This site on a Bacillaceae glutaredoxin domain-containing protein poses a mixed chemical problem: an antibody Fv has to cover small polar side chains, exposed loop backbone, charged helix faces and a few hydrophobic groups all at once. Polar groups that lose their water generally need a new partner in return. All structures and outcomes here are computational predictions, and none has been checked by experiment.

Target: MSTSIIVYTQQSCSHCHRQMEWMNKKHIPFEERDISNEDCRNEFLDLEGKGTPLTLLKSKNTNEIITGFNEKMLAKRLLLD

Starting Fv: VH: EVQLVESGGALVQPGRSLRLSCAASGFEFKYENMHWVRQAPGKGLEWVSGISYNGDTTGYADSVKGRFTISRDNAKNSLYLQVNSLRAEDTALYYCVKMIDPNIFPNEEYPDYSYWGQGTLVTVSS VL: DIVMTQFPLSLPVTPGEPASISCRSSQSLLNFLGRNTLDWYLQKPGQSPQLLIYLASNRASGVPDRFSGSGSGTDFTLKISRVEAEDVGVYYCMQSFEGITFGQGTRLEIK

Backbone model:
Amino acid sequence: MSTSIIVYTQQSCSHCHRQMEWMNKKHIPFEERDISNEDCRNEFLDLEGKGTPLTLLKSKNTNEIITGFNEKMLAKRLLLD
Amino acid sequence: EVQLVESGGALVQPGRSLRLSCAASGFEFKYENMHWVRQAPGKGLEWVSGISYNGDTTGYADSVKGRFTISRDNAKNSLYLQVNSLRAEDTALYYCVKMIDPNIFPNEEYPDYSYWGQGTLVTVSS
Amino acid sequence: DIVMTQFPLSLPVTPGEPASISCRSSQSLLNFLGRNTLDWYLQKPGQSPQLLIYLASNRASGVPDRFSGSGSGTDFTLKISRVEAEDVGVYYCMQSFEGITFGQGTRLEIK
């Protein structure tokens, strides 16, 4: 079972750009969803987003949310111990 | 230390063109949206143009649309403004600006700040 | 476009006294995250503008605590609890809700 990863972003968001570059360097696939799009923004708000980036980890049984660019937590969740 | 250093301002006749440059250092320029803001002598601040971090999106004030072109070179940490068909009302000090992002989630390792250069003076006089 | 209106445009102040500057927008600056997208800048004589307050009420790094911002939606206030000589300059409010627009500026002078 693979985990799908969505990163909610904005064009102005420098932390979003840092996170996406970090994920690309680590070969972690993800889907970017820009919250300037109304549907993506509604998803972000339904997830109770407080600011960008917001990372949604979707698995078979659960969704996990990581708020902000937290490199240590992303590494822990996405690259195994 | 963050620095934004503008150059390219000059005294020119109406209808001429200039290329303004801004050299950035002390922060990760490639991740930041950038702006040009101008100030006519003795007047207030006027936003002129903005460009997204990767250059894909640009914006212009109505007063300069079709005459000014913003661009960036992330490999050179540089922002540019091509100013064509200059008019007397374009006379101003032109600032290179990085502004606060209102929707970013705070990050203590990469705190968000506002940075302004010293400006470069464009004078359009016949 | 969003129009930003400042009051007063000229503010003579006796040193040590409080000062208050108002900024009004033609539409609400409250965004979808509940943040007021209103910043305050000070341009001291001969200098570039510097950020004082962001998102209506947050002091920028290094800004003395005598500066405070308040307000929400369309009405915003910058207060200086005790004006000092170094506070002289032009104060601008700026909206970033939709595009970027500055107020006309408020010139603070020691009288």
């Amino acid at each position: 079972m693979s985990t799908s990863i969505i990163v909610y972003t904005q064009q102005s968001c420098s932390h979003c750009h840092r996170q996406m570059e970090w994920m690309n360097k680590k070969h972690i696939p993800f889907e970017e969803r820009d919250i300037s799009n109304e549907d993506c923004r509604n998803e972000f708000l339904d997830l109770e987003g407080k600011g960008t980036p917001l990372t949604l980890l979707k698995s078979k049984n659960t969704n996990e949310i990581i708020t902000g660019f937290n490199e240590k937590m992303l590494a822990k969740r996405l690259l195994l111990d | 230390e963050v620095q934004l250093v503008e150059s390219g301002g000059a005294l020119v006749q109406p209808g001429r063109s200039l290329r303004l440059s801004c050299a950035a250092s002390g922060f990760e320029f490639k991740y930041e949206n950038m702006h040009w803001v101008r100030q006519a002598p003795g007047k207030g601040l006027e936003w002129v143009s903005g460009i997204s971090y990767n250059g894909d999106t640009t914006g212009y004030a109505d007063s300069v649309k079709g005459r000014f072109t913003i661009s960036r070179d992330n490999a050179k940490n540089s922002l540019y403004l091509q100013v064509n068909s200059l008019r007397a009302e374009d006379t101003a000090l032109y600032y290179c600006v990085k502004m606060i992002d209102p929707n970013i989630f705070p990050n203590e390792e990469y705190p968000d700040y506002s940075y302004w250069g010293q400006g470069t003076l464009v004078t359009v006089s016949s | 476009d969003i129009v930003m209106t400042q009051f007063p445009l000229s503010l003579p102040v006796t040193p040590g006294e409080p000062a208050s500057i108002s900024c009004r927008s033609s539409q609400s600056l409250l965004n979808f995250l509940g943040r007021n997208t209103l910043d305050w800048y000070l341009q001291k004589p001969g200098q570039s503008p510097q950020l004082l307050i962001y998102l209506a009420s947050n002091r920028a790094s290094g800004v003395p605590d005598r500066f405070s911002g308040s307000g929400s939606g369309t009405d915003f206030t910058l207060k200086i609890s005790r004006v000092e000589a170094e506070d002289v300059g032009v104060y601008y409010c700026m909206q970033s809700f939709e595009g970027i627009t500055f107020g006309q500026g408020t010139r603070l002078e020691i009288k």

Numbering runs sequentially along each chain. Binder residues are labelled VH or VL, and unlabelled residues belong to the target. At the start, CDR-H1 faces the helix carrying Arg18 and Glu21, CDR-H2 meets Gln11 and His17, CDR-H3 spans Cys13, His15 and the loop around Thr52, and CDR-L1 lies by Phe44 and Lys50. Each round is compared with the working design, the best one so far.

## Round 1: VH 28

The VH Glu28Asp variant shows essentially unchanged predicted binding. The shorter CDR-H1 acid keeps the salt bridge to Arg18 and also rests against that residue. Either length apparently delivers the charge, and the working design keeps VH Glu28.

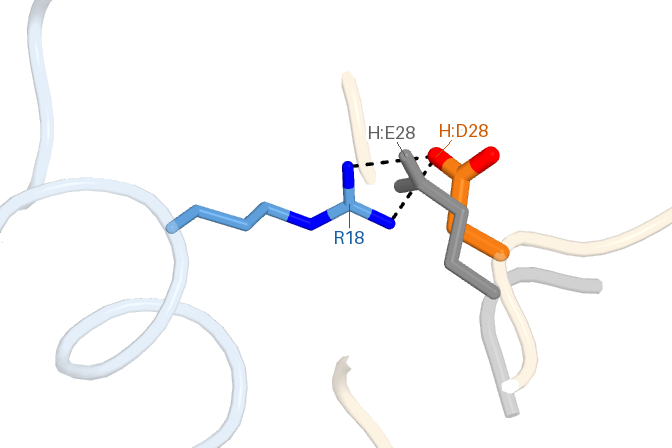
VH Glu28Asp beside Arg18, with the old side chain gray, the new one orange and target residues blue. The close-ups each come from a single predicted structure, whose polar contacts are dashed; the text follows the consensus of the predictions, so the two can differ.

## Round 2: VH 105 and VL 35

With VH Phe105Pro/VL Arg35Phe, predicted affinity falls. In CDR-H3, VH Phe105 lies along Lys50, Gly51, Thr67 and Gly68 and forms a backbone hydrogen bond with Thr52. Proline, which has no amide hydrogen, stays nearby but loses that bond. VL Phe35 only grazes Lys50, whose backbone the arginine hydrogen-bonded. Either loss could matter, and both mutations are dropped.

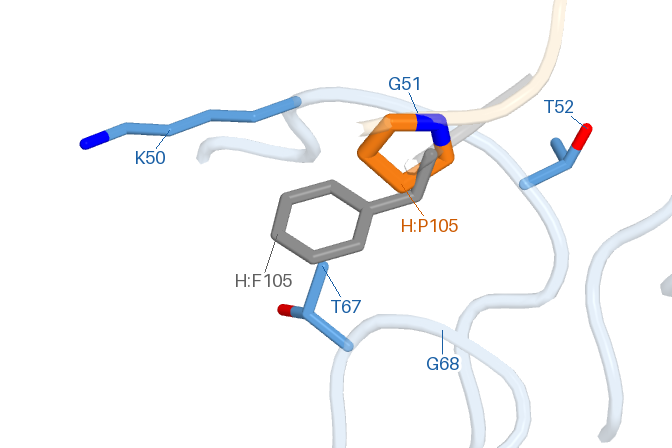
VH Phe105Pro with Lys50, Gly51, Thr52, Thr67 and Gly68.

## Round 3: VH 31 and VH 101

Think of VH Tyr31Phe/VH Asp101Asn as a predicted upgrade to binding. VH Phe31 gives up the hydrogen bond to Glu21 but still covers Ser14, His17, Arg18 and Glu21. In CDR-H3, VH Asn101 trades the aspartate's bonds to Ser12 and the Cys13 backbone for one to Ser14. A neutral amide may be cheaper to bury there, though neither mutation is tested alone. Both enter the working design.

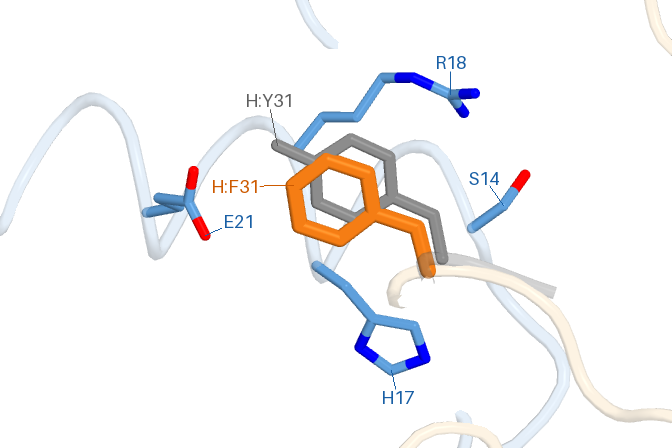
VH Tyr31Phe with Ser14, His17, Arg18 and Glu21.

## Round 4: VH 107 and VH 110

The VH Asn107Tyr/VH Tyr110Gln variant shows reduced predicted binding. VH Asn107 touches His15 and hydrogen-bonds to the Phe69 backbone, whereas the bulkier tyrosine finds no lasting contact. VH Gln110 touches His15 but loses the backbone bond to it and the contact with Arg18. The backbone bond between VH Phe105 and Thr52 also goes, suggesting a wider disturbance of CDR-H3. Neither mutation is kept.

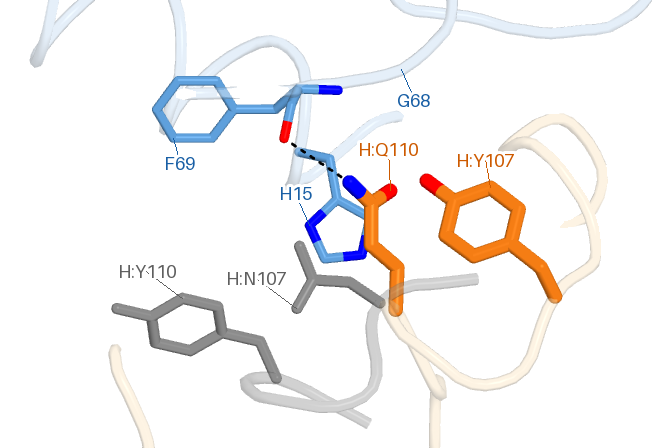
VH Asn107Tyr/VH Tyr110Gln near His15, Gly68 and Phe69, with the old binder overlaid on the new pose.

## Round 5: VH 32 and VL 33

With VH Glu32Trp/VL Leu33Tyr, predicted affinity falls sharply. In the working design, VH Glu32 hydrogen-bonds to Ser14 and pairs with Arg18, while VL Leu33 sits against Phe44 and Lys50. The variant cannot be placed reliably on the target, so there are no new contacts to interpret. Lost charge pairing and excess bulk are both plausible causes, and the pair is discarded.

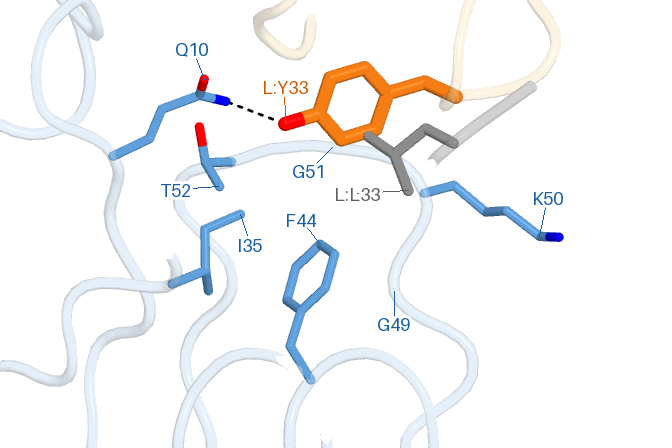
VL Leu33Tyr with surrounding target residues, including Phe44 and Lys50.

## Round 6: VH 52 and VL 33

Think of VH Ser52Thr/VL Leu33Arg as a downgrade to predicted binding. In CDR-H2, threonine hardly reaches Gln11, which the serine rested on, and VH Thr57 loses its hydrogen bond to Gln11. VL Arg33 keeps the leucine's contacts and adds a bond to the Lys50 backbone, but brings positive charge beside a lysine. Either change could be responsible, and neither is retained.

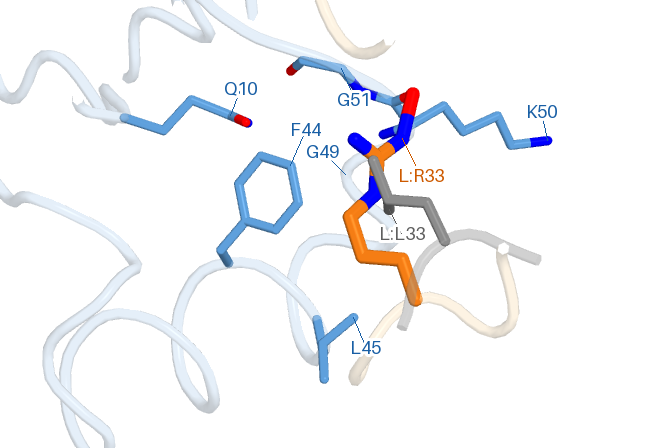
VL Leu33Arg with nearby target residues, including Phe44, Leu45 and Lys50.

## Round 7: VH 105

The VH Phe105Tyr variant shows improved predicted binding. Tyrosine preserves the ring's contacts and the backbone bond with Thr52, and adds hydrogen bonds to the backbone of Lys50 and Gly51. The hydroxyl probably satisfies exposed peptide groups at no cost to packing. VH Tyr105 joins the working design.

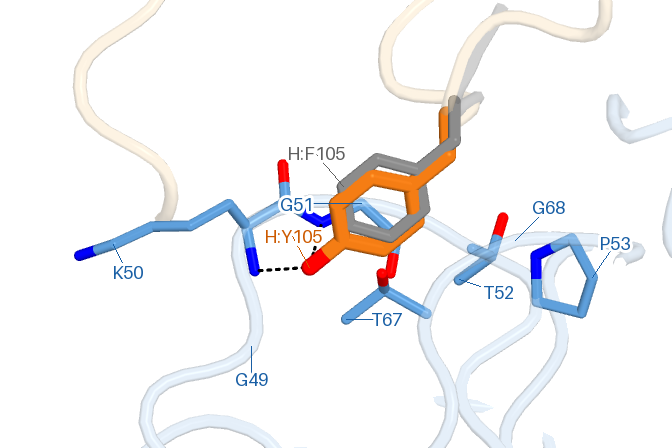
VH Phe105Tyr with the Gly49 to Pro53 loop, Thr67 and Gly68.

## Round 8: VH 105

With VH Tyr105Glu, predicted affinity falls. Glutamate keeps the Thr52 backbone bond, but its packing shrinks to Gly51 and Gly68, and the bonds to Lys50 and Gly51 disappear. A carboxylate cannot donate hydrogen bonds and is probably a poor substitute for a flat ring here. The tyrosine stays.

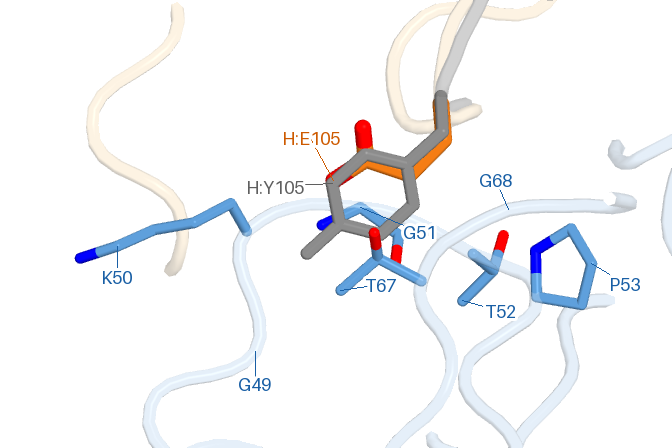
VH Tyr105Glu with the Gly49 to Pro53 loop, Thr67 and Gly68.

## Round 9: VH 105

Think of VH Tyr105Arg as a large predicted downgrade. Arginine also keeps the Thr52 backbone bond, but it lies only on Thr67 and Gly68, abandoning Lys50 and Gly51. VH Asn107 loses His15, and new contacts from VH Tyr110 to Phe69 and Glu71 do not compensate. Since both charges fare poorly, this spot seems to prefer a neutral aromatic, and the tyrosine again stays.

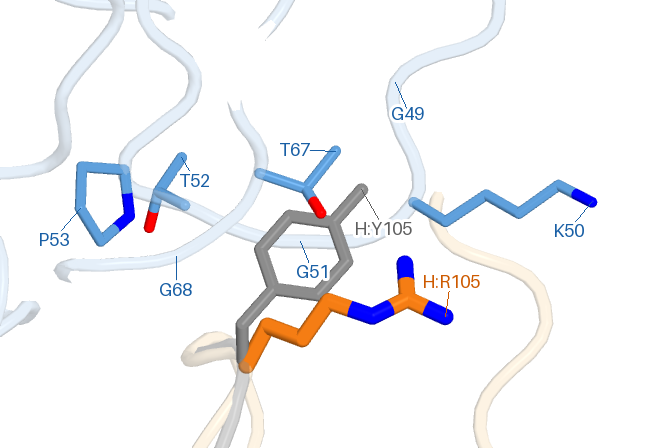
VH Tyr105Arg with the Gly49 to Pro53 loop, Thr67 and Gly68.

## Round 10: VH 110

The VH Tyr110His variant shows about the same predicted binding. Histidine keeps the backbone bond to His15 and the contact with Arg18, to which it also hydrogen-bonds. Meanwhile VH Thr57 loses its bond to Gln11. The extra polar contact brings no evident net gain, and VH Tyr110 remains.

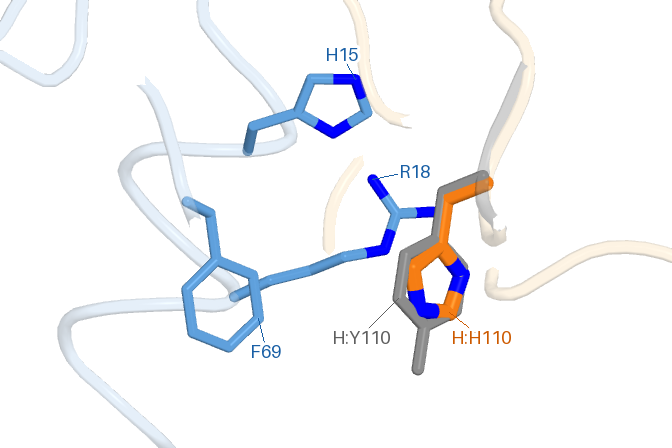
VH Tyr110His with His15, Arg18 and Phe69.

## Round 11: VH 30 and VL 32

With VH Lys30His/VL Phe32Leu, predicted affinity drops. Histidine at VH 30 forfeits the salt bridge to Glu21, although it also removes a positive charge near Lys25. In CDR-L1, VL Phe32 spans Ile35, Arg41 and Phe44, while the smaller leucine reaches only Arg41. Both changes thin the interface, so the blame cannot be divided, and neither is kept.

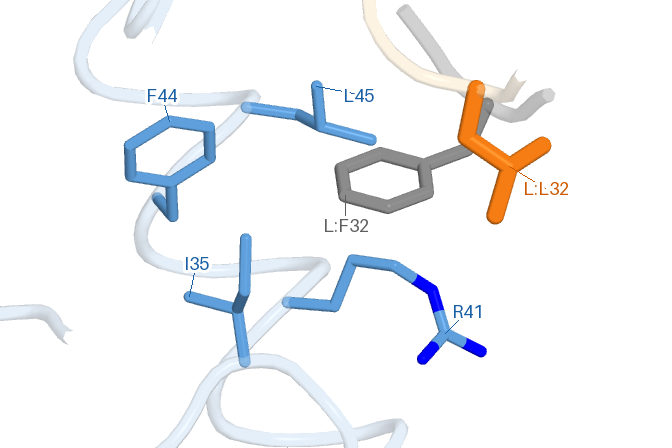
VL Phe32Leu with Ile35, Arg41, Phe44 and Leu45.

## Round 12: VH 33

Think of VH Asn33Ile as a step down in predicted binding. This CDR-H1 asparagine hydrogen-bonds to the Gln11 backbone, while isoleucine simply leans on Ser12. Bonds from VH Glu32 to Ser14, VH Thr57 to Gln11 and VH Asn103 to Gln10 vanish too. A branched hydrophobe appears to unsettle this polar network, so the asparagine stays.

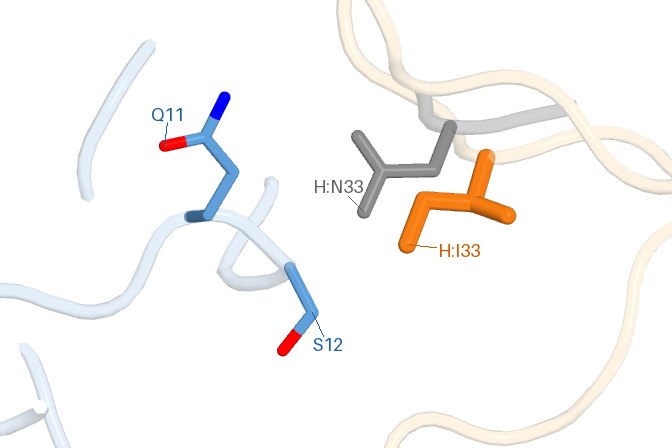
VH Asn33Ile with Gln11 and Ser12.

## Round 13: VH 53 and VH 103

The VH Tyr53Asn/VH Asn103Ser variant shows weaker predicted binding. VH Asn53 replaces ring packing on His17 with hydrogen bonds to His17 and Gln11. VH Ser103 keeps the backbone bond with Thr52 but loses the one to Gln10, and the bonds from VH Glu32 and VH Thr57 also go. The new hydrogen bonds apparently do not repay these losses, and both mutations are dropped.

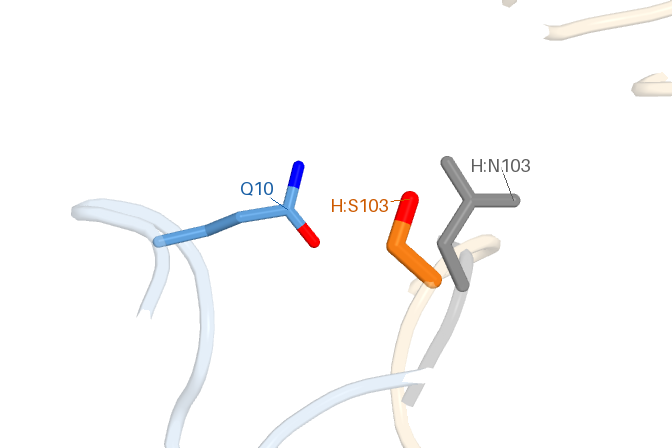
VH Asn103Ser beside Gln10.

## Round 14: VH 28 and VH 104

With VH Glu28Asp/VH Ile104Met, predicted affinity rises substantially. VH Asp28 again pairs with Arg18. In CDR-H3, methionine extends the isoleucine's coverage of Cys13 and His15 to Ser14, and VH Asn101 now settles against Cys13. Because VH Glu28Asp alone was neutral on the starting design, methionine is the likelier source of the gain, perhaps because its flexible, unbranched chain fits around the cysteine. Both are carried forward.

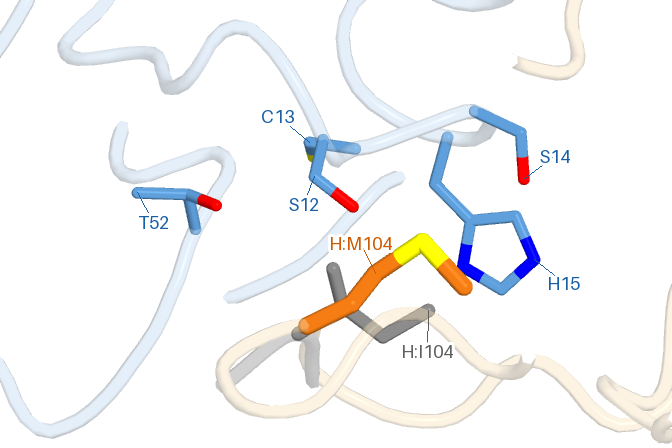
VH Ile104Met with Ser12, Cys13, Ser14, His15 and Thr52.

## Round 15: VH 107

Think of VH Asn107Asp as a predicted loss of binding strength. Aspartate still touches His15 but loses the hydrogen bond to the Phe69 backbone. The shapes are nearly identical, so the missing amide donor or the added charge is the likely cause. VH Asn107 is retained.

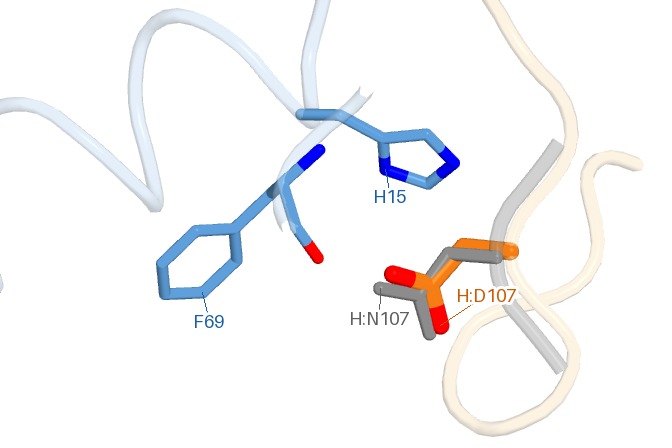
VH Asn107Asp with His15 and Phe69.

## Round 16: VH 110

The VH Tyr110Ile variant shows roughly unchanged predicted binding. Isoleucine keeps the backbone bond to His15 and lies against both His15 and Arg18. Tyrosine, histidine and isoleucine all preserve that bond and the Arg18 contact, whereas glutamine, in its double mutant, lost them. Those contacts seem to matter more than having a ring. The working design is unchanged.

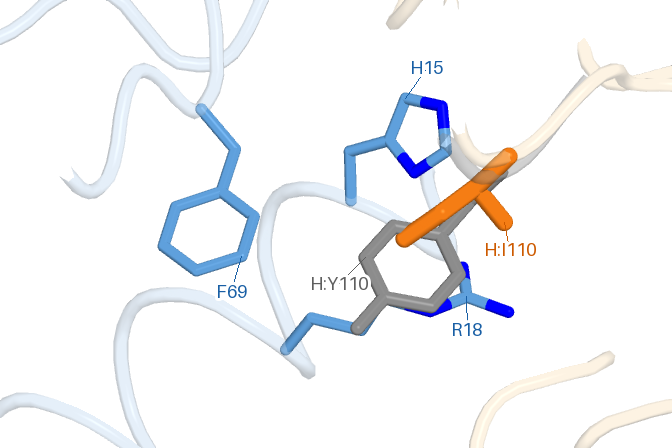
VH Tyr110Ile with His15, Arg18 and Phe69.

## What this target wants

The best design is the one from round 14, carrying VH Glu28Asp/Tyr31Phe/Asp101Asn/Ile104Met/Phe105Tyr with VL unchanged. Its modelled interface is confident, and it is predicted to bind far better than the starting Fv.

Final Fv: VH: EVQLVESGGALVQPGRSLRLSCAASGFDFKFENMHWVRQAPGKGLEWVSGISYNGDTTGYADSVKGRFTISRDNAKNSLYLQVNSLRAEDTALYYCVKMINPNMYPNEEYPDYSYWGQGTLVTVSS VL: DIVMTQFPLSLPVTPGEPASISCRSSQSLLNFLGRNTLDWYLQKPGQSPQLLIYLASNRASGVPDRFSGSGSGTDFTLKISRVEAEDVGVYYCMQSFEGITFGQGTRLEIK

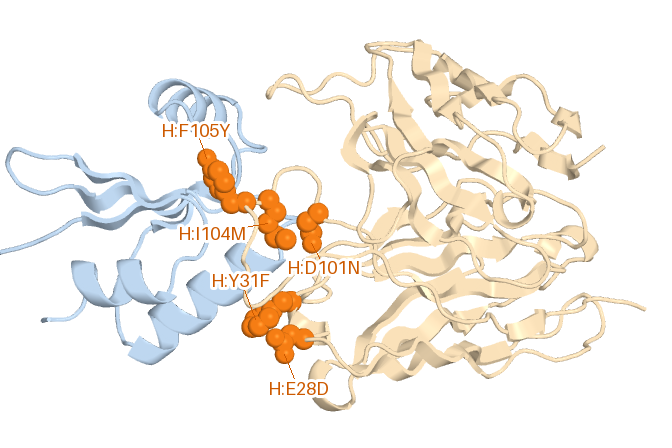
The final complex, with the target pale blue, the binder pale orange and the side chains that differ from the start as orange spheres.

The predictions favor a CDR-H3 that combines close packing with hydrogen bonds to the target's backbone. That means tyrosine at VH 105 along Lys50 to Thr52, a flexible hydrophobe such as methionine at VH 104 over Cys13 to His15, and a neutral amide at VH 107 by Phe69. VH 110 tolerates several side chains, and VH 28 can face Arg18 with either acid. VH Phe31 and VH Asn101 are favored as a pair.

Around that core, the predictions favor keeping polar VH Asn33 by Gln11. On less direct evidence from double mutants, they also favor VH Lys30 and VH Glu32 against the charged helix, VH Tyr53 on His17, and hydrophobic VL Phe32 and VL Leu33 by Phe44. They argue against charge at VH 105, an acid at VH 107, a branched hydrophobe at VH 33, and changes that disrupt the backbone pairing with Thr52.